Student: The target is a DksA C4-type domain-containing protein from a Patescibacteria bacterium: MPEIIVDLPPSFKAPEVDAVLDKIFGRSRTKSIKDATCIKCEDTDLSFKDELSVIEYSISGLCQTCQDDLFGDE

The starting nanobody, numbered sequentially along its chain, is: DVQLVESGGGLVNPGGSLRLSCAASGRTVSKYAMGWFRQAPGKEREFVVAILGDGITIDAVSLEGRFTISRDNAKNTVYLQINSLRPEDTAVYYCASLRGLLAIFLKPPDAVDYWGQGTLVTVSS

Co-folded model of the target and the binder:
């Protein structure tokens, strides 16, 4: 399983996505991604197990651990 | 083998309420993100509401809070409560297991792991 360390800019600018995520997590999606941090837990060790997980981070700003916790790890 | 089976659809009057059920097998609903989508005739499938593994819920702002998701972990079942039904709510409602929030925000649903077969809700006009 490849782990990918990623320093990504925000993948798109949809204002509706930013507003939803700010409401849920209390943090800016775009700033979290720019700073290479997790929007939920603020972890800076961003390693991902596959390409879909990298794409998800570019949308939500969630690190791999938080993706596993919120969406299931099976 | 994961299966999602929706039930509870039917014909309802405007202003009424309806509860849809999604019985899951092969996947524990308390550990995975689950959601509801709908597809009205001639329209693309659209997001309605989701519940994440930690209990956070996300709903489509355009639906004005009329749609509430919940789950019963003992029955491994997810529910959609629909209140103040309107004719425009007529659609096939689908239960889904979500891989990520990209399923909510991007139209191609690569982040939907599994879909149910759908249950039809018809609101009389």
């Amino acid at each position: 399983m490849p782990e990918i360390i990623v320093d990504l800019p925000p993948s798109f600018k949809a204002p509706e996505v930013d507003a939803v995520l700010d409401k849920i997590f209390g943090r800016s999606r775009t700033k979290s991604i720019k700073d290479a941090t997790c929007i939920k837990c603020e972890d800076t060790d961003l390693s991902f197990k596959d390409e879909l997980s990298v794409i998800e981070y570019s949308i939500s700003g969630l690190c791999q651990t938080c993706q596993d916790d919120l969406f299931g790890d099976e | 083998d994961v299966q999602l089976v929706e039930s509870g659809g039917g014909l309802v009057n405007p202003g009424g309420s309806l509860r849809l059920s999604c019985a899951a097998s092969g996947r524990t609903v308390s550990k995975y993100a689950m959601g509801w989508f709908r597809q009205a005739p001639g329209k693309e499938r659209e997001f309605v509401v989701a519940i994440l593994g930690d209990g956070i819920t996300i709903d489509a702002v355009s639906l004005e809070g009329r749609f509430t998701i919940s789950r019963d972990n003992a029955k491994n079942t997810v529910y959609l409560q629909i209140n103040s039904l309107r004719p425009e709510d007529t659609a096939v409602y689908y239960c889904a297991s979500l891989r990520g929030l990209l399923a909510i925000f991007l139209k191609p649903p690569d982040a939907v792991d599994y879909w149910g077969q759908g249950t039809l809700v018809t609101v009389s006009s």

Tutor: All the structures and binding effects we discuss are computed predictions, not measurements.

Student: Binder Y32 rests against target G72 and E74, while L101 packs against target S60 and F71 and makes a backbone hydrogen bond to E56. If we make Y32A and L101S, do we lose affinity?

Tutor: Yes, predicted affinity falls, so we keep the starting design. S101 retains the backbone bond but loses the packing, A32 only grazes the target, and the binder shifts. Either shortened side chain could be responsible.

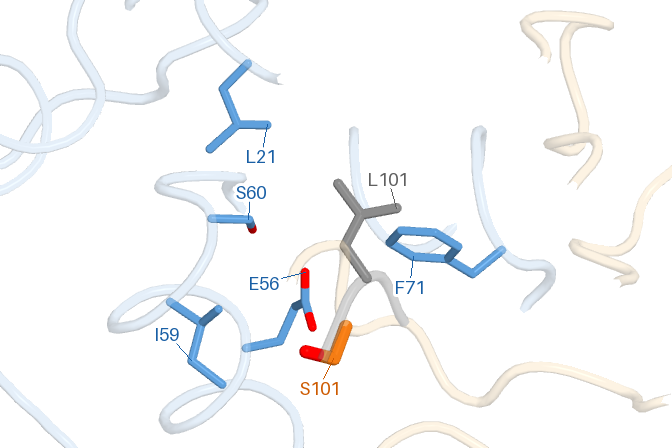
L101S near target E56, S60 and F71, with the old side chain gray, the new one orange and target residues blue. The close-ups each come from a single predicted structure, whose polar contacts are dashed; the discussion ignores those that don't recur across predictions.

Student: Binder L106 lies against target F12. Does L106G hurt or help binding?

Tutor: Neither, in the prediction, and a tie leaves the best design so far in place. Glycine has no stable target contact, so the F12 contact seems dispensable.

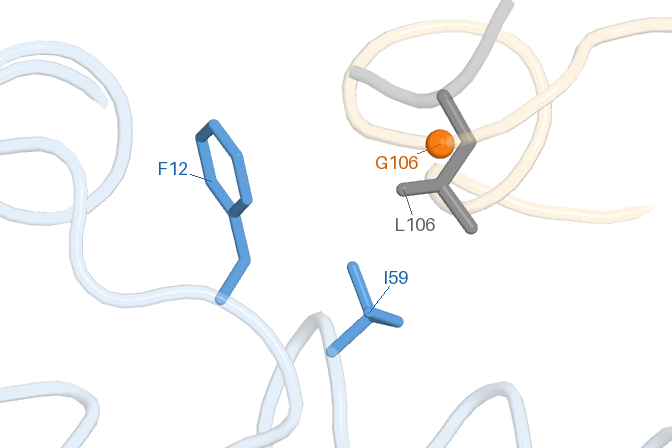
L106G beside target F12 and I59.

Student: Binder L102 contacts target I55, E56 and I59, F105 contacts V17, V20 and I59, and L106 contacts F12. Would L102Y, F105V and L106Y together raise or lower binding?

Tutor: Neither; modelled binding is about unchanged. Y102 keeps a backbone bond to target E56, all three new residues reach I59, and V105 and Y106 meet K13. The new packing may offset what is lost.

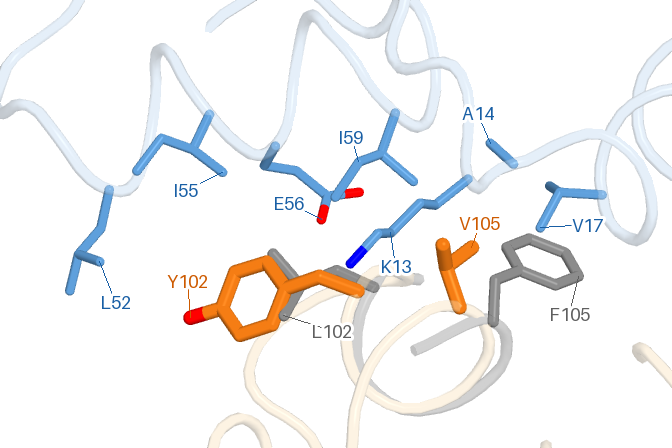
L102Y and F105V among target K13, A14, E56 and I59.

Student: Binder Y32 sits against target G72 and E74, and L98 just brushes F71. Is the Y32F, L98F variant worse than the best design so far?

Tutor: No, it is predicted to be equivalent. Both positions keep their contacts, suggesting the tyrosine hydroxyl is optional. Binder R27 gains a salt bridge to target E74, while R99 loses its hydrogen bond to target S53.

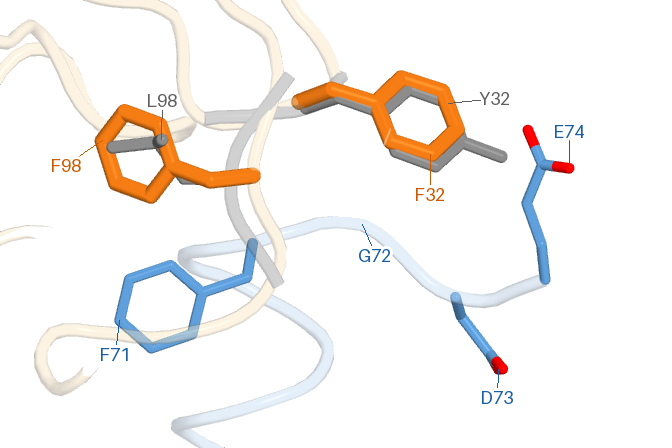
Y32F and L98F near target F71, G72 and E74.

Student: Since binder L98 hardly reaches target F71, is it true that L98R would leave binding unaffected?

Tutor: No, binding is expected to drop. No reliable bound arrangement emerges, so contacts cannot explain it. A long, charged side chain may disturb the binder's CDR3 loop.

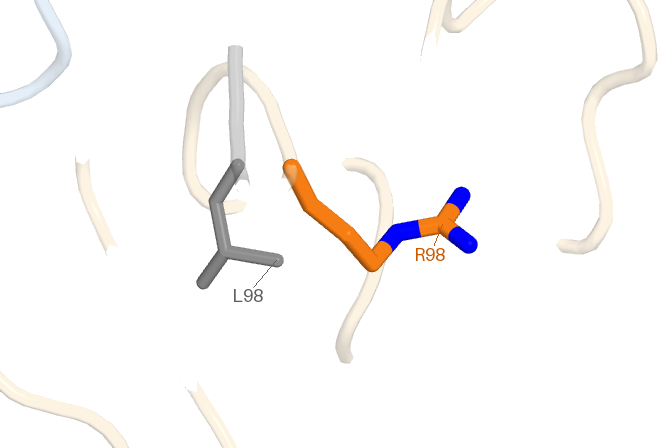
L98R, with no target residue close enough to show.

Student: Return to binder Y32, against target G72 and E74. If we make Y32K, do we lose affinity?

Tutor: No, predicted affinity is kept. Lysine only skims target L70, F71, G72 and E74, so close aromatic packing here appears unnecessary.

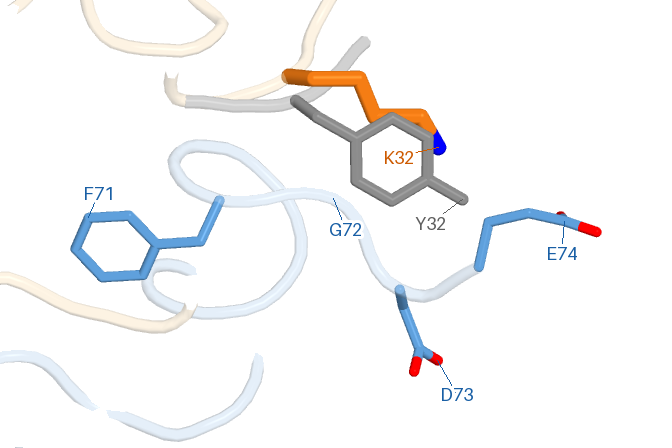
Y32K beside target F71, G72 and E74.

Student: Binder A33 contacts target F71, and D54 contacts L70. Binder R99 lies against target L52 and hydrogen-bonds to S53 and Q67. Do A33Y, D54V and R99N hurt or help?

Tutor: They hurt predicted binding badly, and the binder cannot be placed with confidence. Tyrosine may crowd target F71, but the three effects cannot be separated.

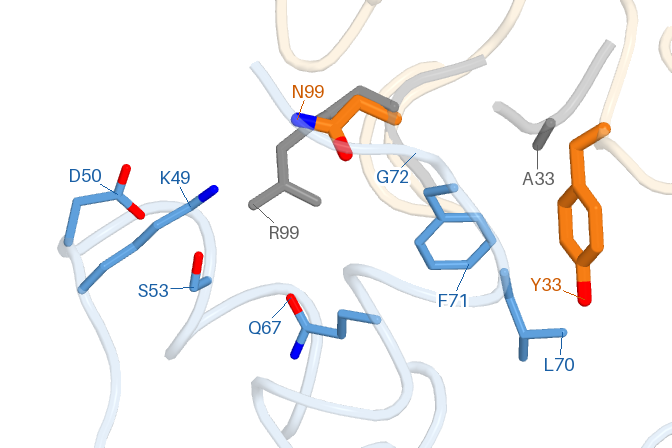
R99N and A33Y near target S53, Q67, L70 and F71.

Student: Binder Y32 meets target G72 and E74, R99 meets target L52, S53 and Q67, and G100 grazes E56 and F71. Would Y32R, R99I and G100H raise or lower binding?

Tutor: Lower it, according to the prediction. R32 bonds to the backbone of target G72, and H100 packs against target L52, S53 and E56. However, I99 lacks arginine's hydrogen bonds, and binder L52 leaves target F71. The losses may outweigh the gains.

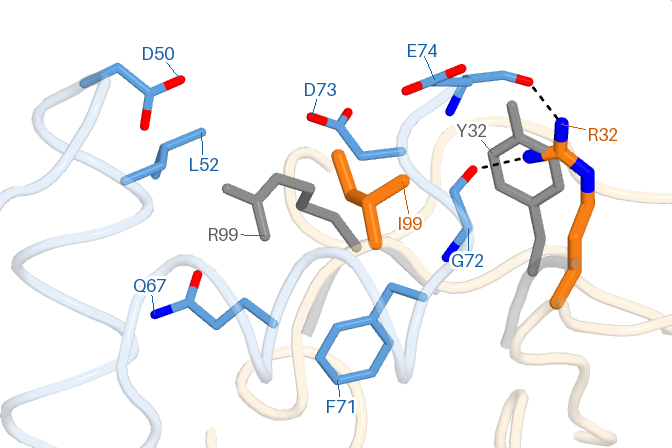
Y32R and R99I near target L52, Q67, F71 and G72.

Student: Binder L52 covers target L70 and F71, and F105 covers V17, V20 and I59. Is the L52Y, F105Q variant worse at binding?

Tutor: Yes, it is predicted to be worse, with no dependable docking position. Both changes bring polar groups to greasy surfaces, and either might fit poorly.

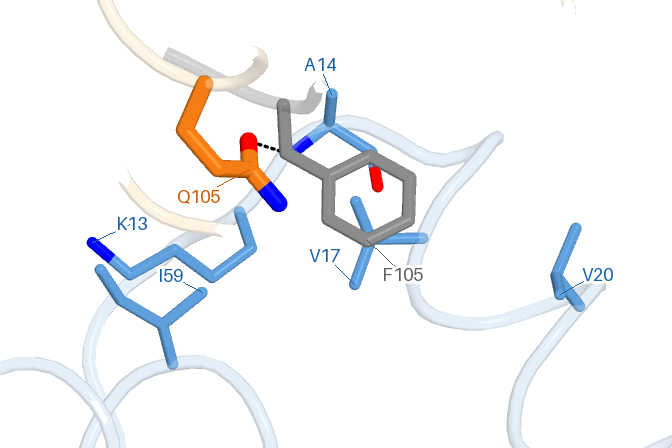
F105Q near target V17, V20 and I59.

Student: Binder R27 brushes target E74, binder L52 contacts L70 and F71, and L102 contacts I55, E56 and I59. Would R27S, L52K and L102W leave binding unaffected?

Tutor: No, computed binding drops sharply, and the complex becomes uncertain. Burying lysine's charge or accommodating tryptophan's bulk could be costly, though neither is isolated.

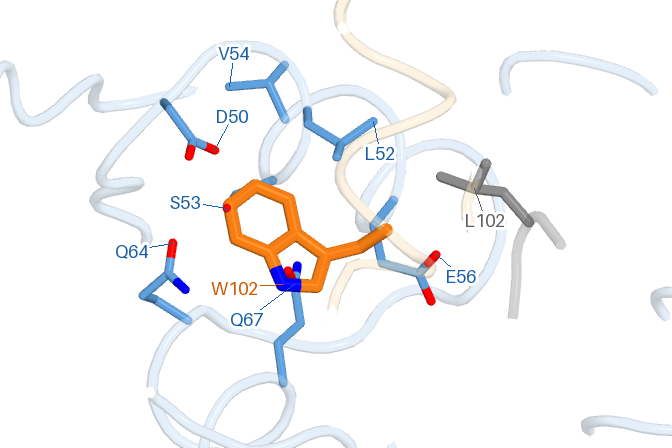
L102W laid onto the earlier design's pose, near target L52, S53 and E56.

Student: Binder L101 packs against target S60 and F71, with its backbone bonded to E56. If we make L101N alone, do we lose affinity?

Tutor: Yes, predicted affinity falls steeply, leaving no convincing bound structure. This loss belongs to one position. A polar amide probably cannot replace leucine's hydrophobic packing against the ring of target F71.

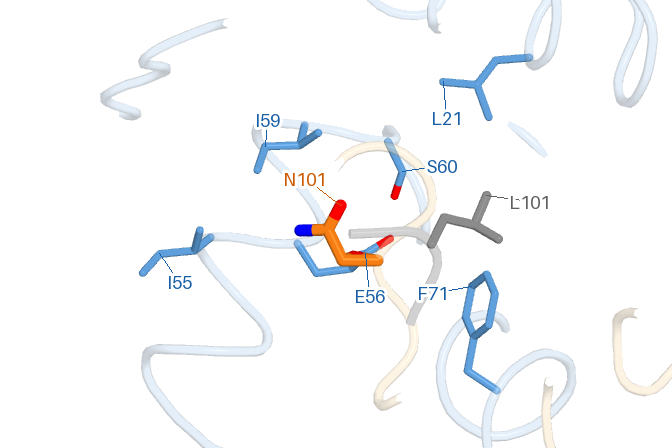
L101N near target E56, S60 and F71.

Student: Binder L52 contacts target L70 and F71, G53 shares a backbone hydrogen bond with L70, and G100 skims E56 and F71. Do L52D, G53D and G100Y hurt or help?

Tutor: They hurt greatly in the prediction, and the binder's placement is unclear. Two negative charges may suit this hydrophobic patch and its acidic neighbors poorly, though the tyrosine could also interfere.

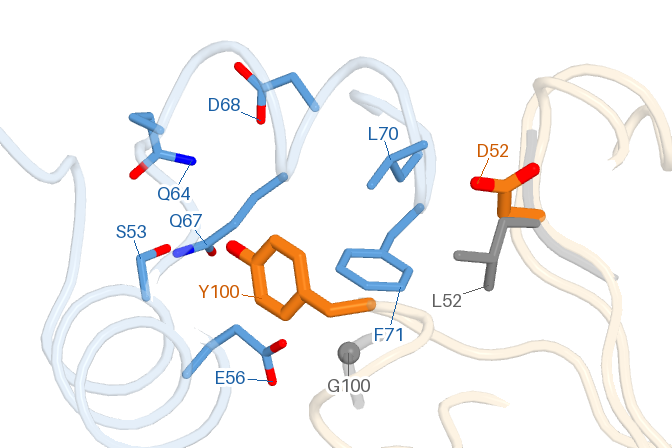
G100Y and L52D laid onto the earlier design's pose, near target E56, L70 and F71.

Student: Binder L52 and L101 both touch target F71, while R99 reaches target L52, S53 and Q67. Would L52S, R99T and L101D raise or lower binding?

Tutor: They are expected to lower it greatly, with no trustworthy geometry to inspect. Given L101N, aspartate at 101 is a plausible cause, but the other changes may contribute.

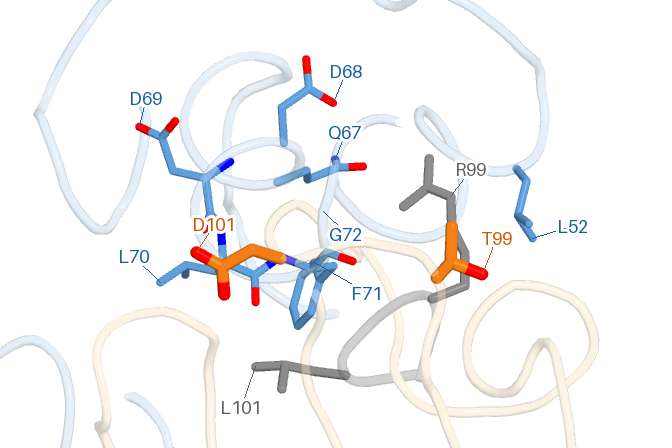
R99T and L101D laid onto the earlier design's pose, near target L52, Q67 and F71.

Student: Binder P108 has no lasting target contact. Is the P108N variant worse at binding?

Tutor: No, it is modelled as equivalent. Asparagine makes no stable contact either, and the loop apparently manages without proline's rigidity. The starting design remains the best design so far.

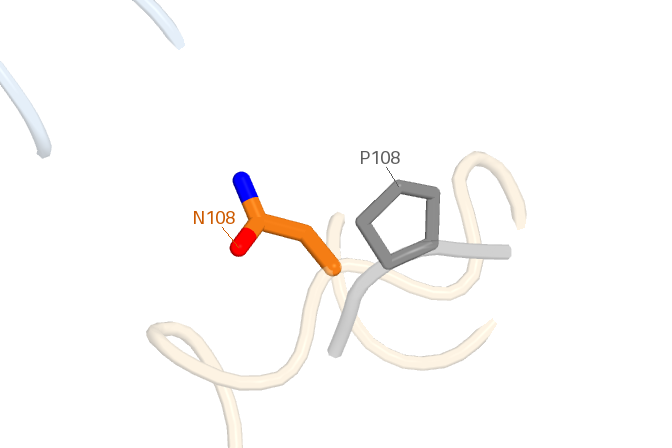
P108N, with no target residue near enough to draw.

Student: Binder G53 bonds backbone to backbone with target L70, and L98 grazes F71. Is it true that G53A and L98V would leave binding unaffected?

Tutor: No, predicted binding rises, and we carry both forward. A53 keeps the bond and adds packing against target L70, while V98 still only grazes F71. Binder A33 gains a backbone bond to F71. The added methyl group may help seat this segment, although neither change is tested alone.

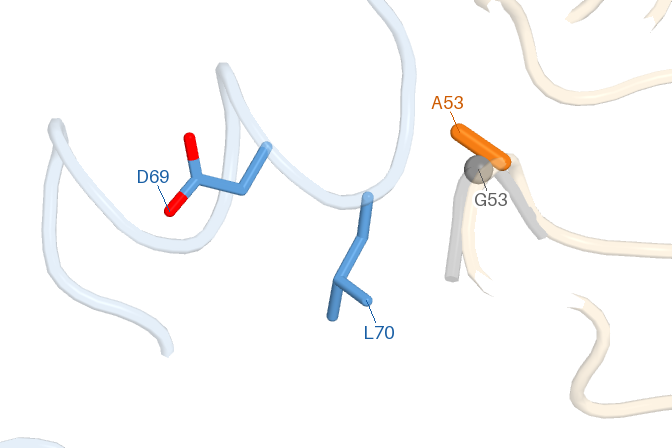
G53A beside target D69 and L70.

Student: In this design, binder R27 forms a salt bridge with target E74, and L101 contacts E56, S60 and F71. If we make R27Y and L101M, do we lose affinity?

Tutor: No, computed affinity holds level, so neither is adopted. Y27 loses the bridge, while M101 keeps those contacts and also packs against target L21 and F25. That fits a preference for hydrophobic residues at 101, though the changes could offset each other.

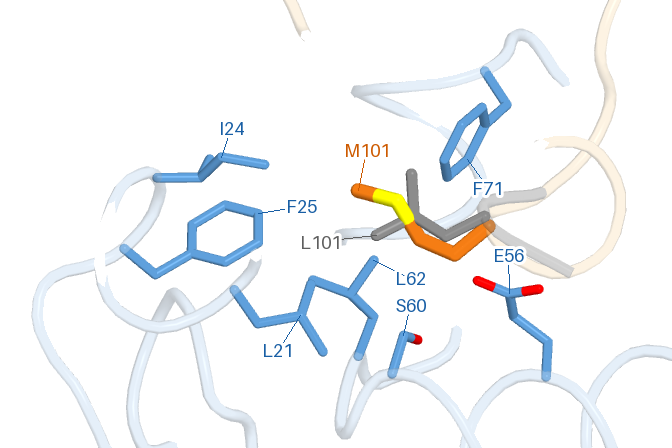
L101M among target L21, F25, E56, S60 and F71.

Student: Binder R99 now rests against target L52. Does R99L hurt or help?

Tutor: Neither, by prediction, so arginine stays. Leucine only brushes target L52 and F71, while binder L106 gains contact with I59. Arginine's charge seems inessential in this design.

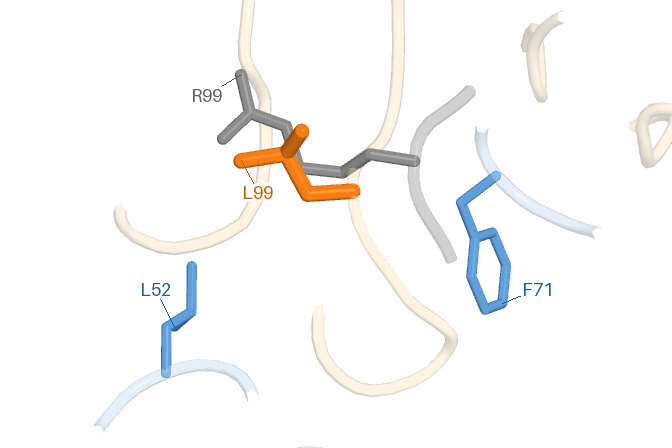
R99L near target L52 and F71.

Student: Binder F105 lies against target V17 and V20. Would F105Y raise or lower binding?

Tutor: It is expected to raise it, and it joins the best design so far. Y105 packs against target V17. Elsewhere, binder R99 gains a salt bridge to target D50, L106 meets I59, and D110 meets target L52. Tyrosine's own contacts don't explain the gain; it may help the loop settle differently.

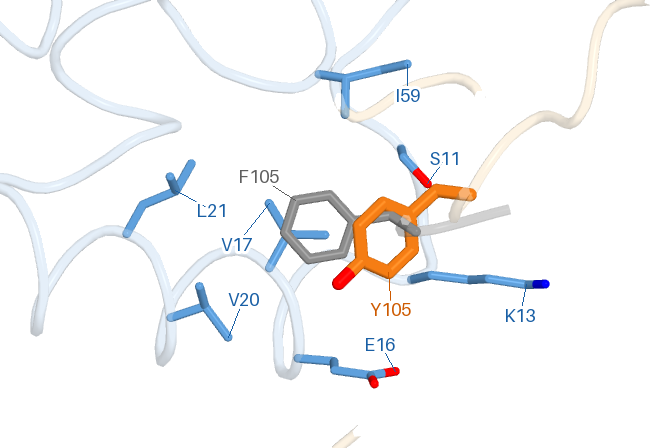
F105Y near target E16, V17 and V20.

Student: Binder A33 packs against target F71 and bonds to its backbone, binder L52 contacts L70 and F71, and V98 skims F71. Is the A33L, L52T, V98L variant worse at binding?

Tutor: No, it is predicted to be better, and all three are kept. L33 retains both interactions with target F71, T52 packs only against L70, and the restored L98 still skims F71. Binder I58 and V61 gain target E16, and L101 gains V17, while I58 leaves I24 and L101 leaves L21 and S60. A larger residue at 33 may complement a smaller one at 52, but no single change can take credit.

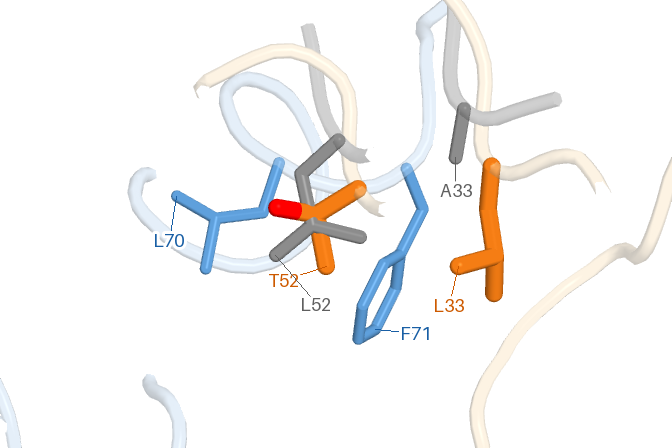
A33L and L52T beside target L70 and F71.

Student: Which design is best overall?

Tutor: This last one, carrying A33L, L52T, G53A and F105Y. It is predicted to bind far better than the start, with moderate confidence in its modelled interface: DVQLVESGGGLVNPGGSLRLSCAASGRTVSKYLMGWFRQAPGKEREFVVAITADGITIDAVSLEGRFTISRDNAKNTVYLQINSLRPEDTAVYYCASLRGLLAIYLKPPDAVDYWGQGTLVTVSS

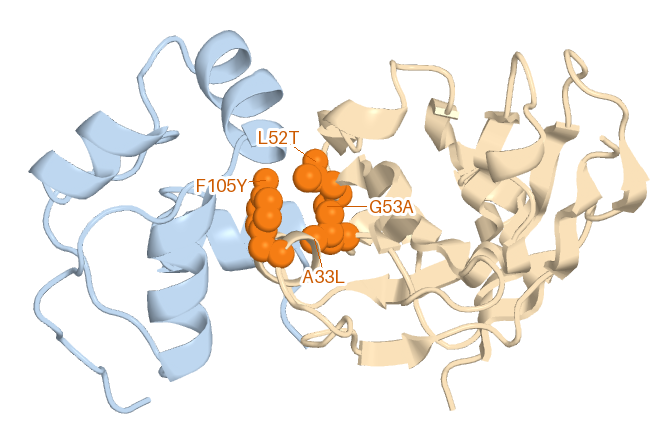
The final complex, with the target pale blue, the binder pale orange and side chains that differ from the start as orange spheres.

Student: What does this target want from a binder?

Tutor: The predictions favor hydrophobic packing secured by backbone hydrogen bonds. The clearest preference is at binder 101, for leucine or perhaps methionine against target F71, with the backbones of 101 and 102 bonding to target E56. At 105 they favor tyrosine, which in the final design packs against target F12, A14 through V17, and I59, and hydrogen-bonds to E16 and the V17 backbone.

Around target L70 and F71, they favor binder L33, T52 and A53, though the evidence comes from combined changes. Binder 32, 106 and 108 tolerate some substitution, and 99 accepts leucine.

They argue against polar or charged residues at binder 101 and arginine at 98. Charges at 52 or 53 and tyrosine at 33 also look risky, although they appear only alongside other changes.